# Nanobody mutants against the probable fimbrial chaperone EcpB

Target, EcpB from Escherichia coli: LDVGDISSFMNSDSSTLSKTIKNSTDSGRLINIRLERLSSPLDDGQVISMDKPDELLLTPASLLLPAQASEVIRFFYKGPADEKERYYRIVWFDQALSDAQRDNANRSAVATASARIGTILVVAPRQANYHFQYANGSLTNTGNATLRILAYGPCLKAANGKECKENYYLMPGKSRRFTRVDTADNKGRVALWQGDKFIPVK

Starting nanobody, numbered sequentially like the target: QVQLQESGGGLVQAGGSLRLSCTTSGFTFSPKYYSWFRQAPGEEREFVGRIELSDGATRYADSVKGRFTISRDNAKNTFYLQMNSLKTEDTAVYYCAAMFSSFYSGYWGQGTQVTVSS

Structure prediction before any mutation:
Amino acid sequence: LDVGDISSFMNSDSSTLSKTIKNSTDSGRLINIRLERLSSPLDDGQVISMDKPDELLLTPASLLLPAQASEVIRFFYKGPADEKERYYRIVWFDQALSDAQRDNANRSAVATASARIGTILVVAPRQANYHFQYANGSLTNTGNATLRILAYGPCLKAANGKECKENYYLMPGKSRRFTRVDTADNKGRVALWQGDKFIPVK
Amino acid sequence: QVQLQESGGGLVQAGGSLRLSCTTSGFTFSPKYYSWFRQAPGEEREFVGRIELSDGATRYADSVKGRFTISRDNAKNTFYLQMNSLKTEDTAVYYCAAMFSSFYSGYWGQGTQVTVSS
């Protein structure tokens, strides 16, 4: 099962997100999809309760996907309109139809037989406050929404003329230095995205 | 198709040792982390530890520090969890995972049961 991007972002001005999935195999697949709210998208993240029961919904949550077929999964944010960035894991369960028919009466065996894919969905704050500082080669996110940051230009460890690029997600309150691009060079560039807005930094 | 398969689970007496293995295949790109998680009955899945593939740096949950060690064998596409000085509270289903982002997006195995008896 191909689920597309492993990290997805719902912008502050959008309440929906669509993901296209594809069964790249020769057989029909049963797909089941679940959502978990996370305290953080990092290793210290724990599953937590949603603020209300219908905070984030998806459709369809279960489908039969024929060989080589694609389908659109739609996500809807209906949670509070506040300043909180919210994190979710999308858990994709994928199994062959023959295995699903055999294992329906044995739910534990079905769970152990299927590969699990976990992708991250970030819902930006409904009331986003984008701020950053760039000083001494360090970029700090002083706002309440994750920044997609990038650097490009001459490589730190390469012969003259070689170009590098690097990009990261920079969560609120976090700082980052670039380790591959020579950002001090006159041709070195630093930029970021605030949602869909491109911001040159250097 | 990406696959992760745990092995080496089982029953072990408290104070004993056990080594879990996770065999991986089907990666188009190298993962950023290999990770272990566990889930005891009635509890949420918890982080056990990780190894960063770029530099071999490890991080462990406080509950397992000094007792558990993650290692890898890139030639065999396998990574390990060495569990020493096992306690009854280490009883859980253990999941291996390969993560492709600092946002913990990636693939999990199906789990292997570890039971520590007193």

All structures and binding outcomes here are computer predictions, not measurements.

## CDR3 and a nearby CDR2 position

Problem: What happens to binding if the nanobody takes the CDR3 mutation S105Y?

Solution: Predicted binding gets far weaker, so the starting design remains the parent, the best design so far. Binder S105 rests against target I6 and hydrogen-bonds to the backbone of I6 and I120. The mutant cannot be docked reliably, suggesting there is no room for a ring.

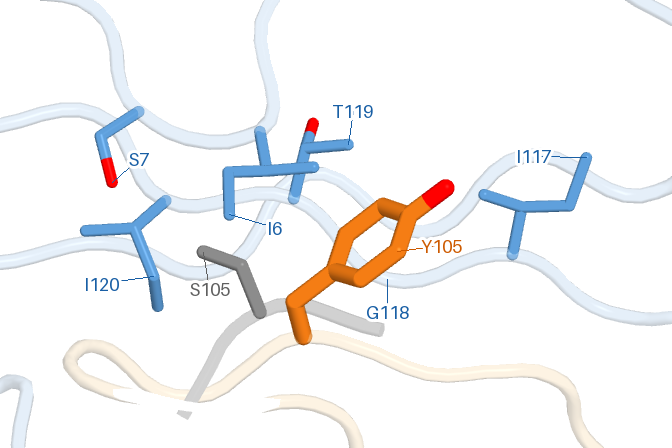
S105Y near target I6, G118 and I120, with the old side chain gray, the new one orange and target residues blue. The close-ups each come from a single predicted structure, whose polar contacts are dashed; the discussion ignores those that don't recur across predictions.

Problem: Is E52S with Y104G a gain or a loss?

Solution: A predicted loss, and the parent stays. Binder G104 retains the backbone hydrogen bond to target P41, but the tyrosine's packing against L42 and D43 disappears. Binder F47 and R59 also lose hold of target D43. Position 52 in CDR2 makes no lasting contact either way, so the missing ring is the likelier cause, though it is not isolated.

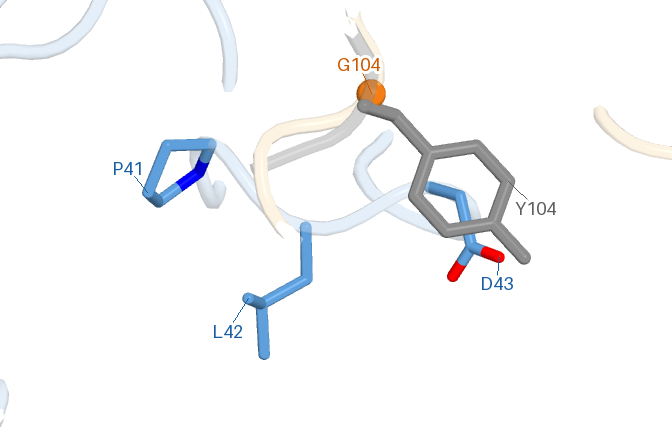
Y104G beside target P41, L42 and D43.

Problem: How does S102E alter the interaction?

Solution: The modelled interaction is enhanced, and this mutant becomes the parent. Serine only grazes target P41 and L42. The longer, negatively charged glutamate reaches target R176 and forms a salt bridge, a plausible source of the gain.

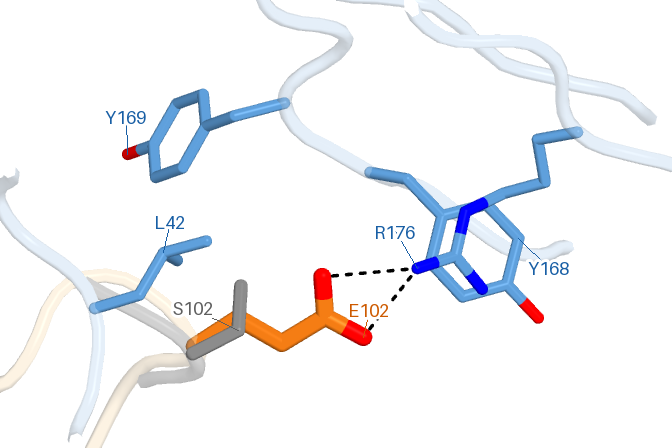
S102E with target L42, Y168, Y169 and R176.

Problem: What is the call on F100I: keep, cut or indifferent?

Solution: Cut, as predicted binding probably worsens. Isoleucine settles against target I6, which phenylalanine only brushes, but binder E102 loses its salt bridge to target R176. Other contacts form elsewhere, so the cause is unclear.

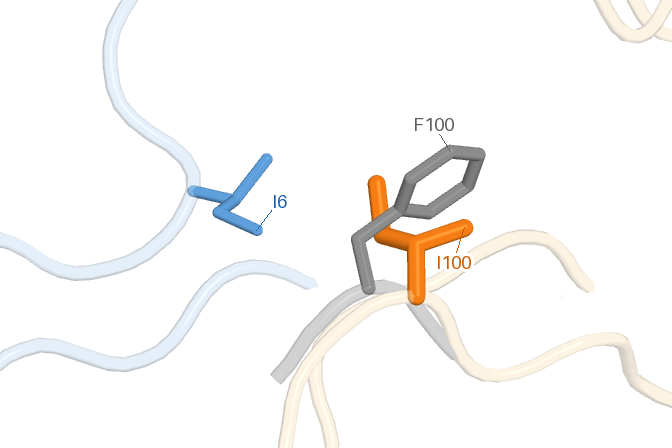
F100I next to target I6.

Problem: Does F100V lose or gain affinity relative to the parent?

Solution: Neither, as computed affinity is about the same, and F100 stays. Valine also lies against target I6, this time with the salt bridge intact. Closer packing on I6 from this position apparently buys little.

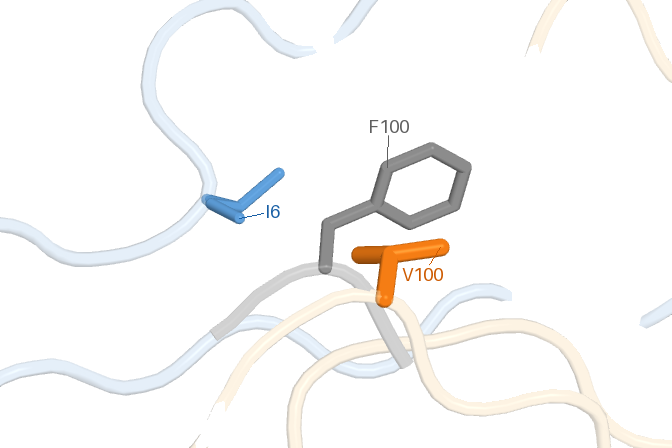
F100V next to target I6.

## The centre of CDR3

Problem: True or false: F103N costs the nanobody some binding?

Solution: True. The predicted loss is large, and F103 stays. Its ring nestles among target F9, P41, L42, I120, V122, T146, Y169 and M171. With asparagine, no dependable complex emerges, presumably because a small polar amide cannot fill this mostly hydrophobic pocket.

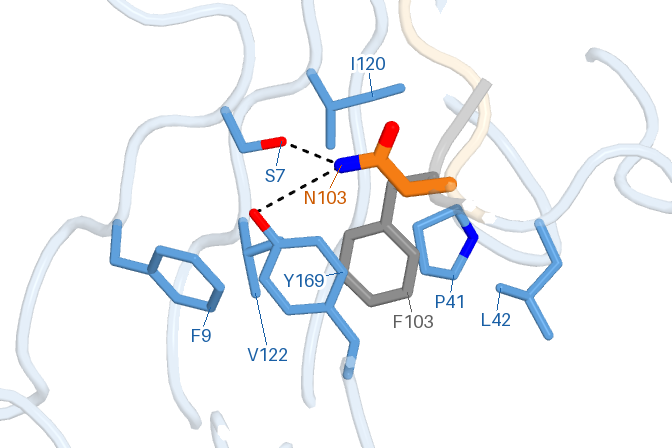
F103N among target F9, P41, L42, I120, V122 and Y169.

Problem: What happens to binding with S105V?

Solution: It is predicted to get far weaker, so S105 stays. Valine touches target I6, T119 and I120 but has no hydroxyl to bond with their backbone. Binder E102, W108 and Q110 also lose polar links to the target. Added hydrophobic contact seems a poor exchange for serine's hydrogen bonds.

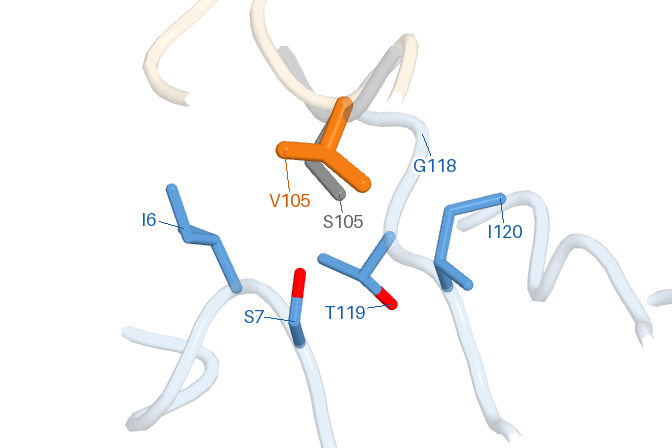
S105V against target I6, T119 and I120.

Problem: Would you judge E102M a gain or a loss?

Solution: Seemingly a wash in the prediction, and the parent keeps E102. Methionine gives up the salt bridge to target R176 and lies against target Y168 and Y169 instead. Packing on these aromatic residues may compensate for the lost charge pair.

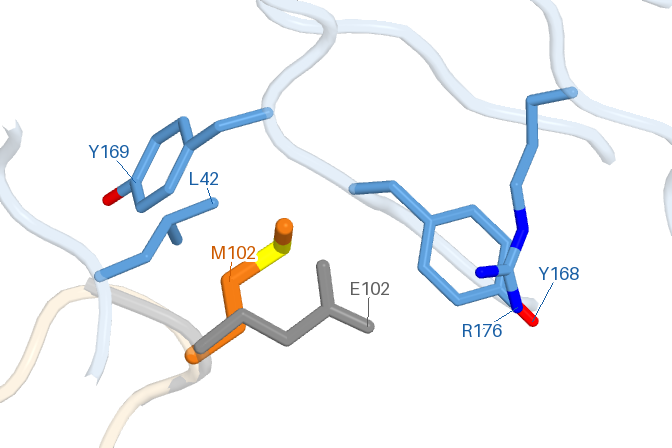
E102M with target Y168, Y169 and R176.

Problem: How does S101D with Y104L alter the interaction?

Solution: The computed interaction is enhanced, making this the new parent. Where serine made only glancing contact, binder D101 hydrogen-bonds to target S7 and leans on Y169. Binder L104 keeps the backbone bond to target P41, while its packing shifts from L42 and D43 to P41 and L42. Binder S105 also gains a bond to target S7. Either mutation, or both, could be responsible.

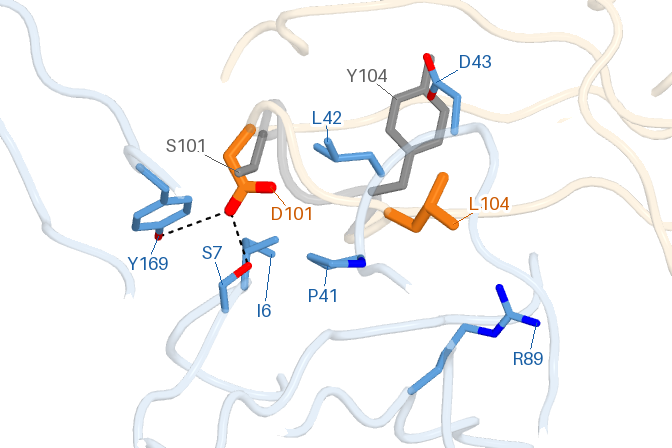
S101D and Y104L with target S7, P41, L42, D43 and Y169.

## Across the three CDRs

Problem: Keep, cut or indifferent: Y34M with S105A?

Solution: Cut, because predicted binding worsens. Binder A105 fits against target I6 and I120 but forfeits the hydrogen bonds to their backbone and to target S7. Position 34 in CDR1 has no stable contact before or after. The missing hydroxyl is the likelier cause, although Y34M could act indirectly.

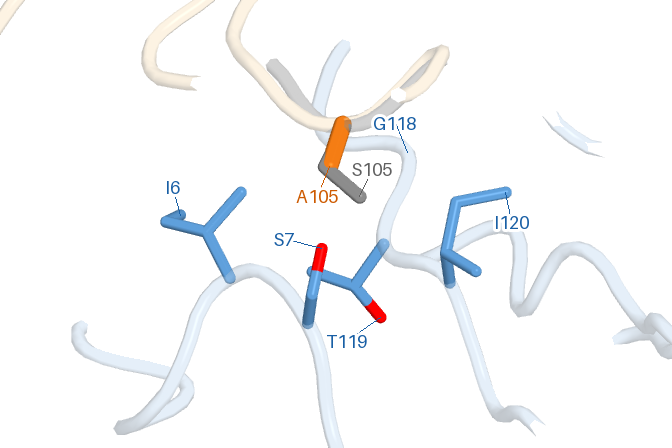
S105A near target I6, S7 and I120.

Problem: Does R50K with M99V lose or gain affinity?

Solution: It gains predicted affinity and becomes the parent. Binder K50 forms a salt bridge with target D43, as arginine did, and neither residue at 99 steadily touches the target. Binder F37 and F103 pick up packing while F100 and L104 shed some, so the contacts offer no clear explanation.

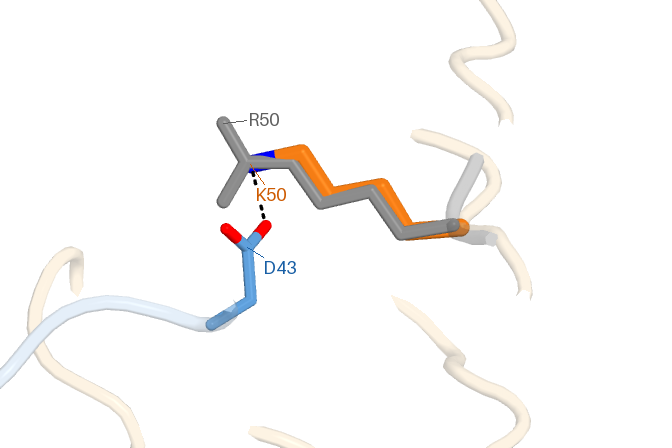
R50K beside target D43.

## CDR3 along the target's strands

Problem: True or false: F103W with S105Y costs binding?

Solution: True. The expected loss is large, and the parent stands. The mutations enlarge both the ring in the hydrophobic pocket and the serine that bonds to the target backbone, and the mutant's placement becomes uncertain. S105Y was already very damaging alone, so this says little about tryptophan.

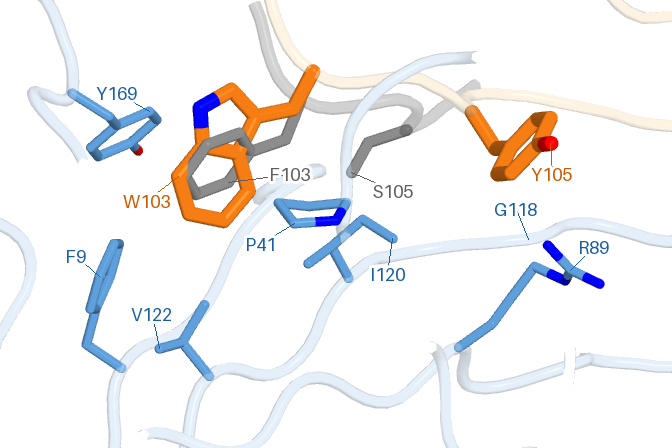
F103W and S105Y among target F9, P41, G118, I120 and Y169.

Problem: What happens if we go with D101F and Y107I?

Solution: Modelled binding gets far weaker, and both mutations are dropped. In the parent, D101 hydrogen-bonds to target S7 and Y169, while Y107 rests on target I117. Phenylalanine cannot make those side-chain bonds, but without a trustworthy mutant structure or separate mutants, blame cannot be assigned.

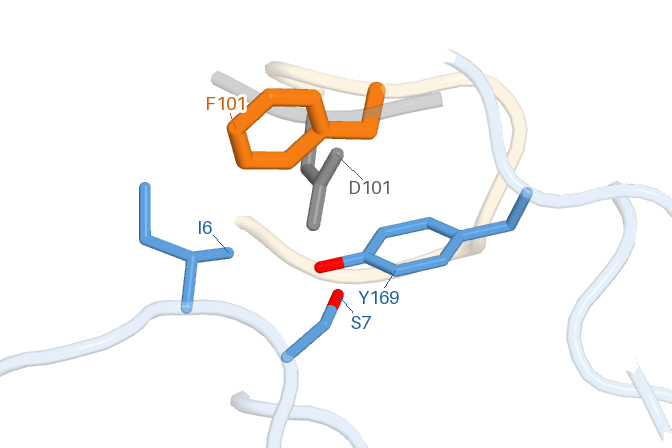
D101F with target I6, S7 and Y169.

Problem: Is D101M with G106H a gain or a loss?

Solution: A large predicted loss, so the parent stays. Methionine removes the polar group at 101, and histidine adds bulk where binder G106 pairs backbone to backbone with target G118. No convincing bound arrangement is found. Lost hydrogen bonds, crowding or both may be the reason.

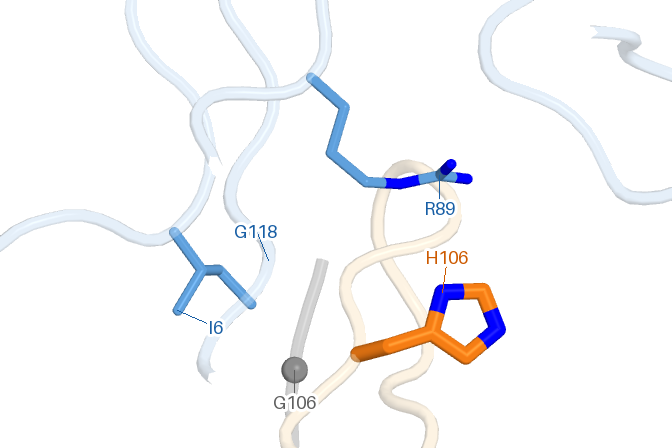
G106H near target I6, R89 and G118.

## Around target D43

Problem: How does the reversal K50R alter the interaction?

Solution: The predicted interaction is essentially unaltered, and K50 stays. Either positive side chain pairs with target D43. This hints that the earlier gain owes more to M99V, perhaps through the shape of CDR3.

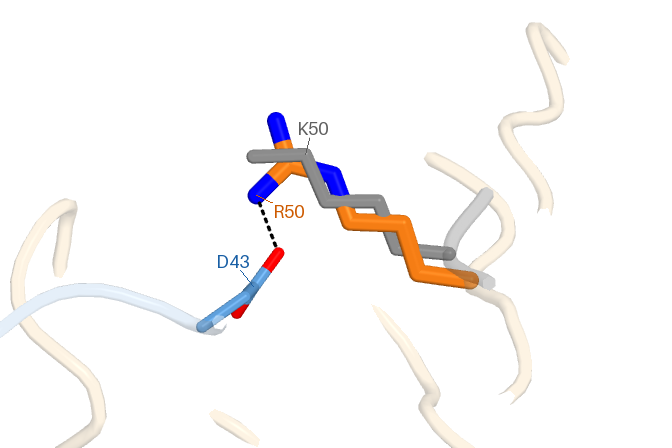
K50R beside target D43.

Problem: What is the call on L104F with Y107L: keep, cut or indifferent?

Solution: Cut, since computed binding worsens. Binder F104 keeps the backbone bond to target P41 and adds contacts with D43 and R89, while binder L107 still meets target I117. However, binder F103 loses contact with target F9, and S105 loses its bond to target I120. The pair may nudge these anchors out of position.

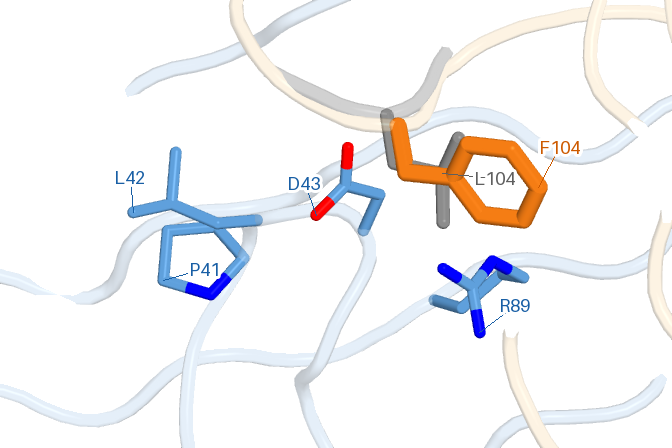
L104F with target P41, L42, D43 and R89.

## The whole interface

The best design carries R50K, M99V, S101D, S102E and Y104L and is predicted to bind far better than the start.

Its sequence: QVQLQESGGGLVQAGGSLRLSCTTSGFTFSPKYYSWFRQAPGEEREFVGKIELSDGATRYADSVKGRFTISRDNAKNTFYLQMNSLKTEDTAVYYCAAVFDEFLSGYWGQGTQVTVSS

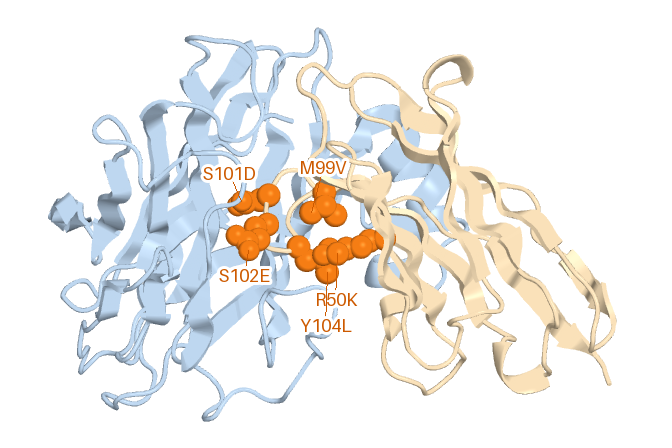
The final complex, with EcpB pale blue, the nanobody pale orange and side chains that differ from the start as orange spheres.

Against EcpB, the predictions favor a CDR3 anchored by F103 in the hydrophobic pocket and by the small S105 hydroxyl bonded to the target backbone. Binder L104, G106 and W108 add backbone hydrogen bonds to target P41, G118 and R116.

Around this core, they favor D101 together with L104, glutamate or methionine at 102 reaching target R176 or the nearby tyrosines, and probably valine at 99. Lysine and arginine at 50 serve about equally, joining binder R59 opposite target D43.

They argue against asparagine at 103 and bulky or nonpolar residues at 105. G106 and Y107 are best retained and glycine at 104 avoided, though that evidence comes only from double mutants.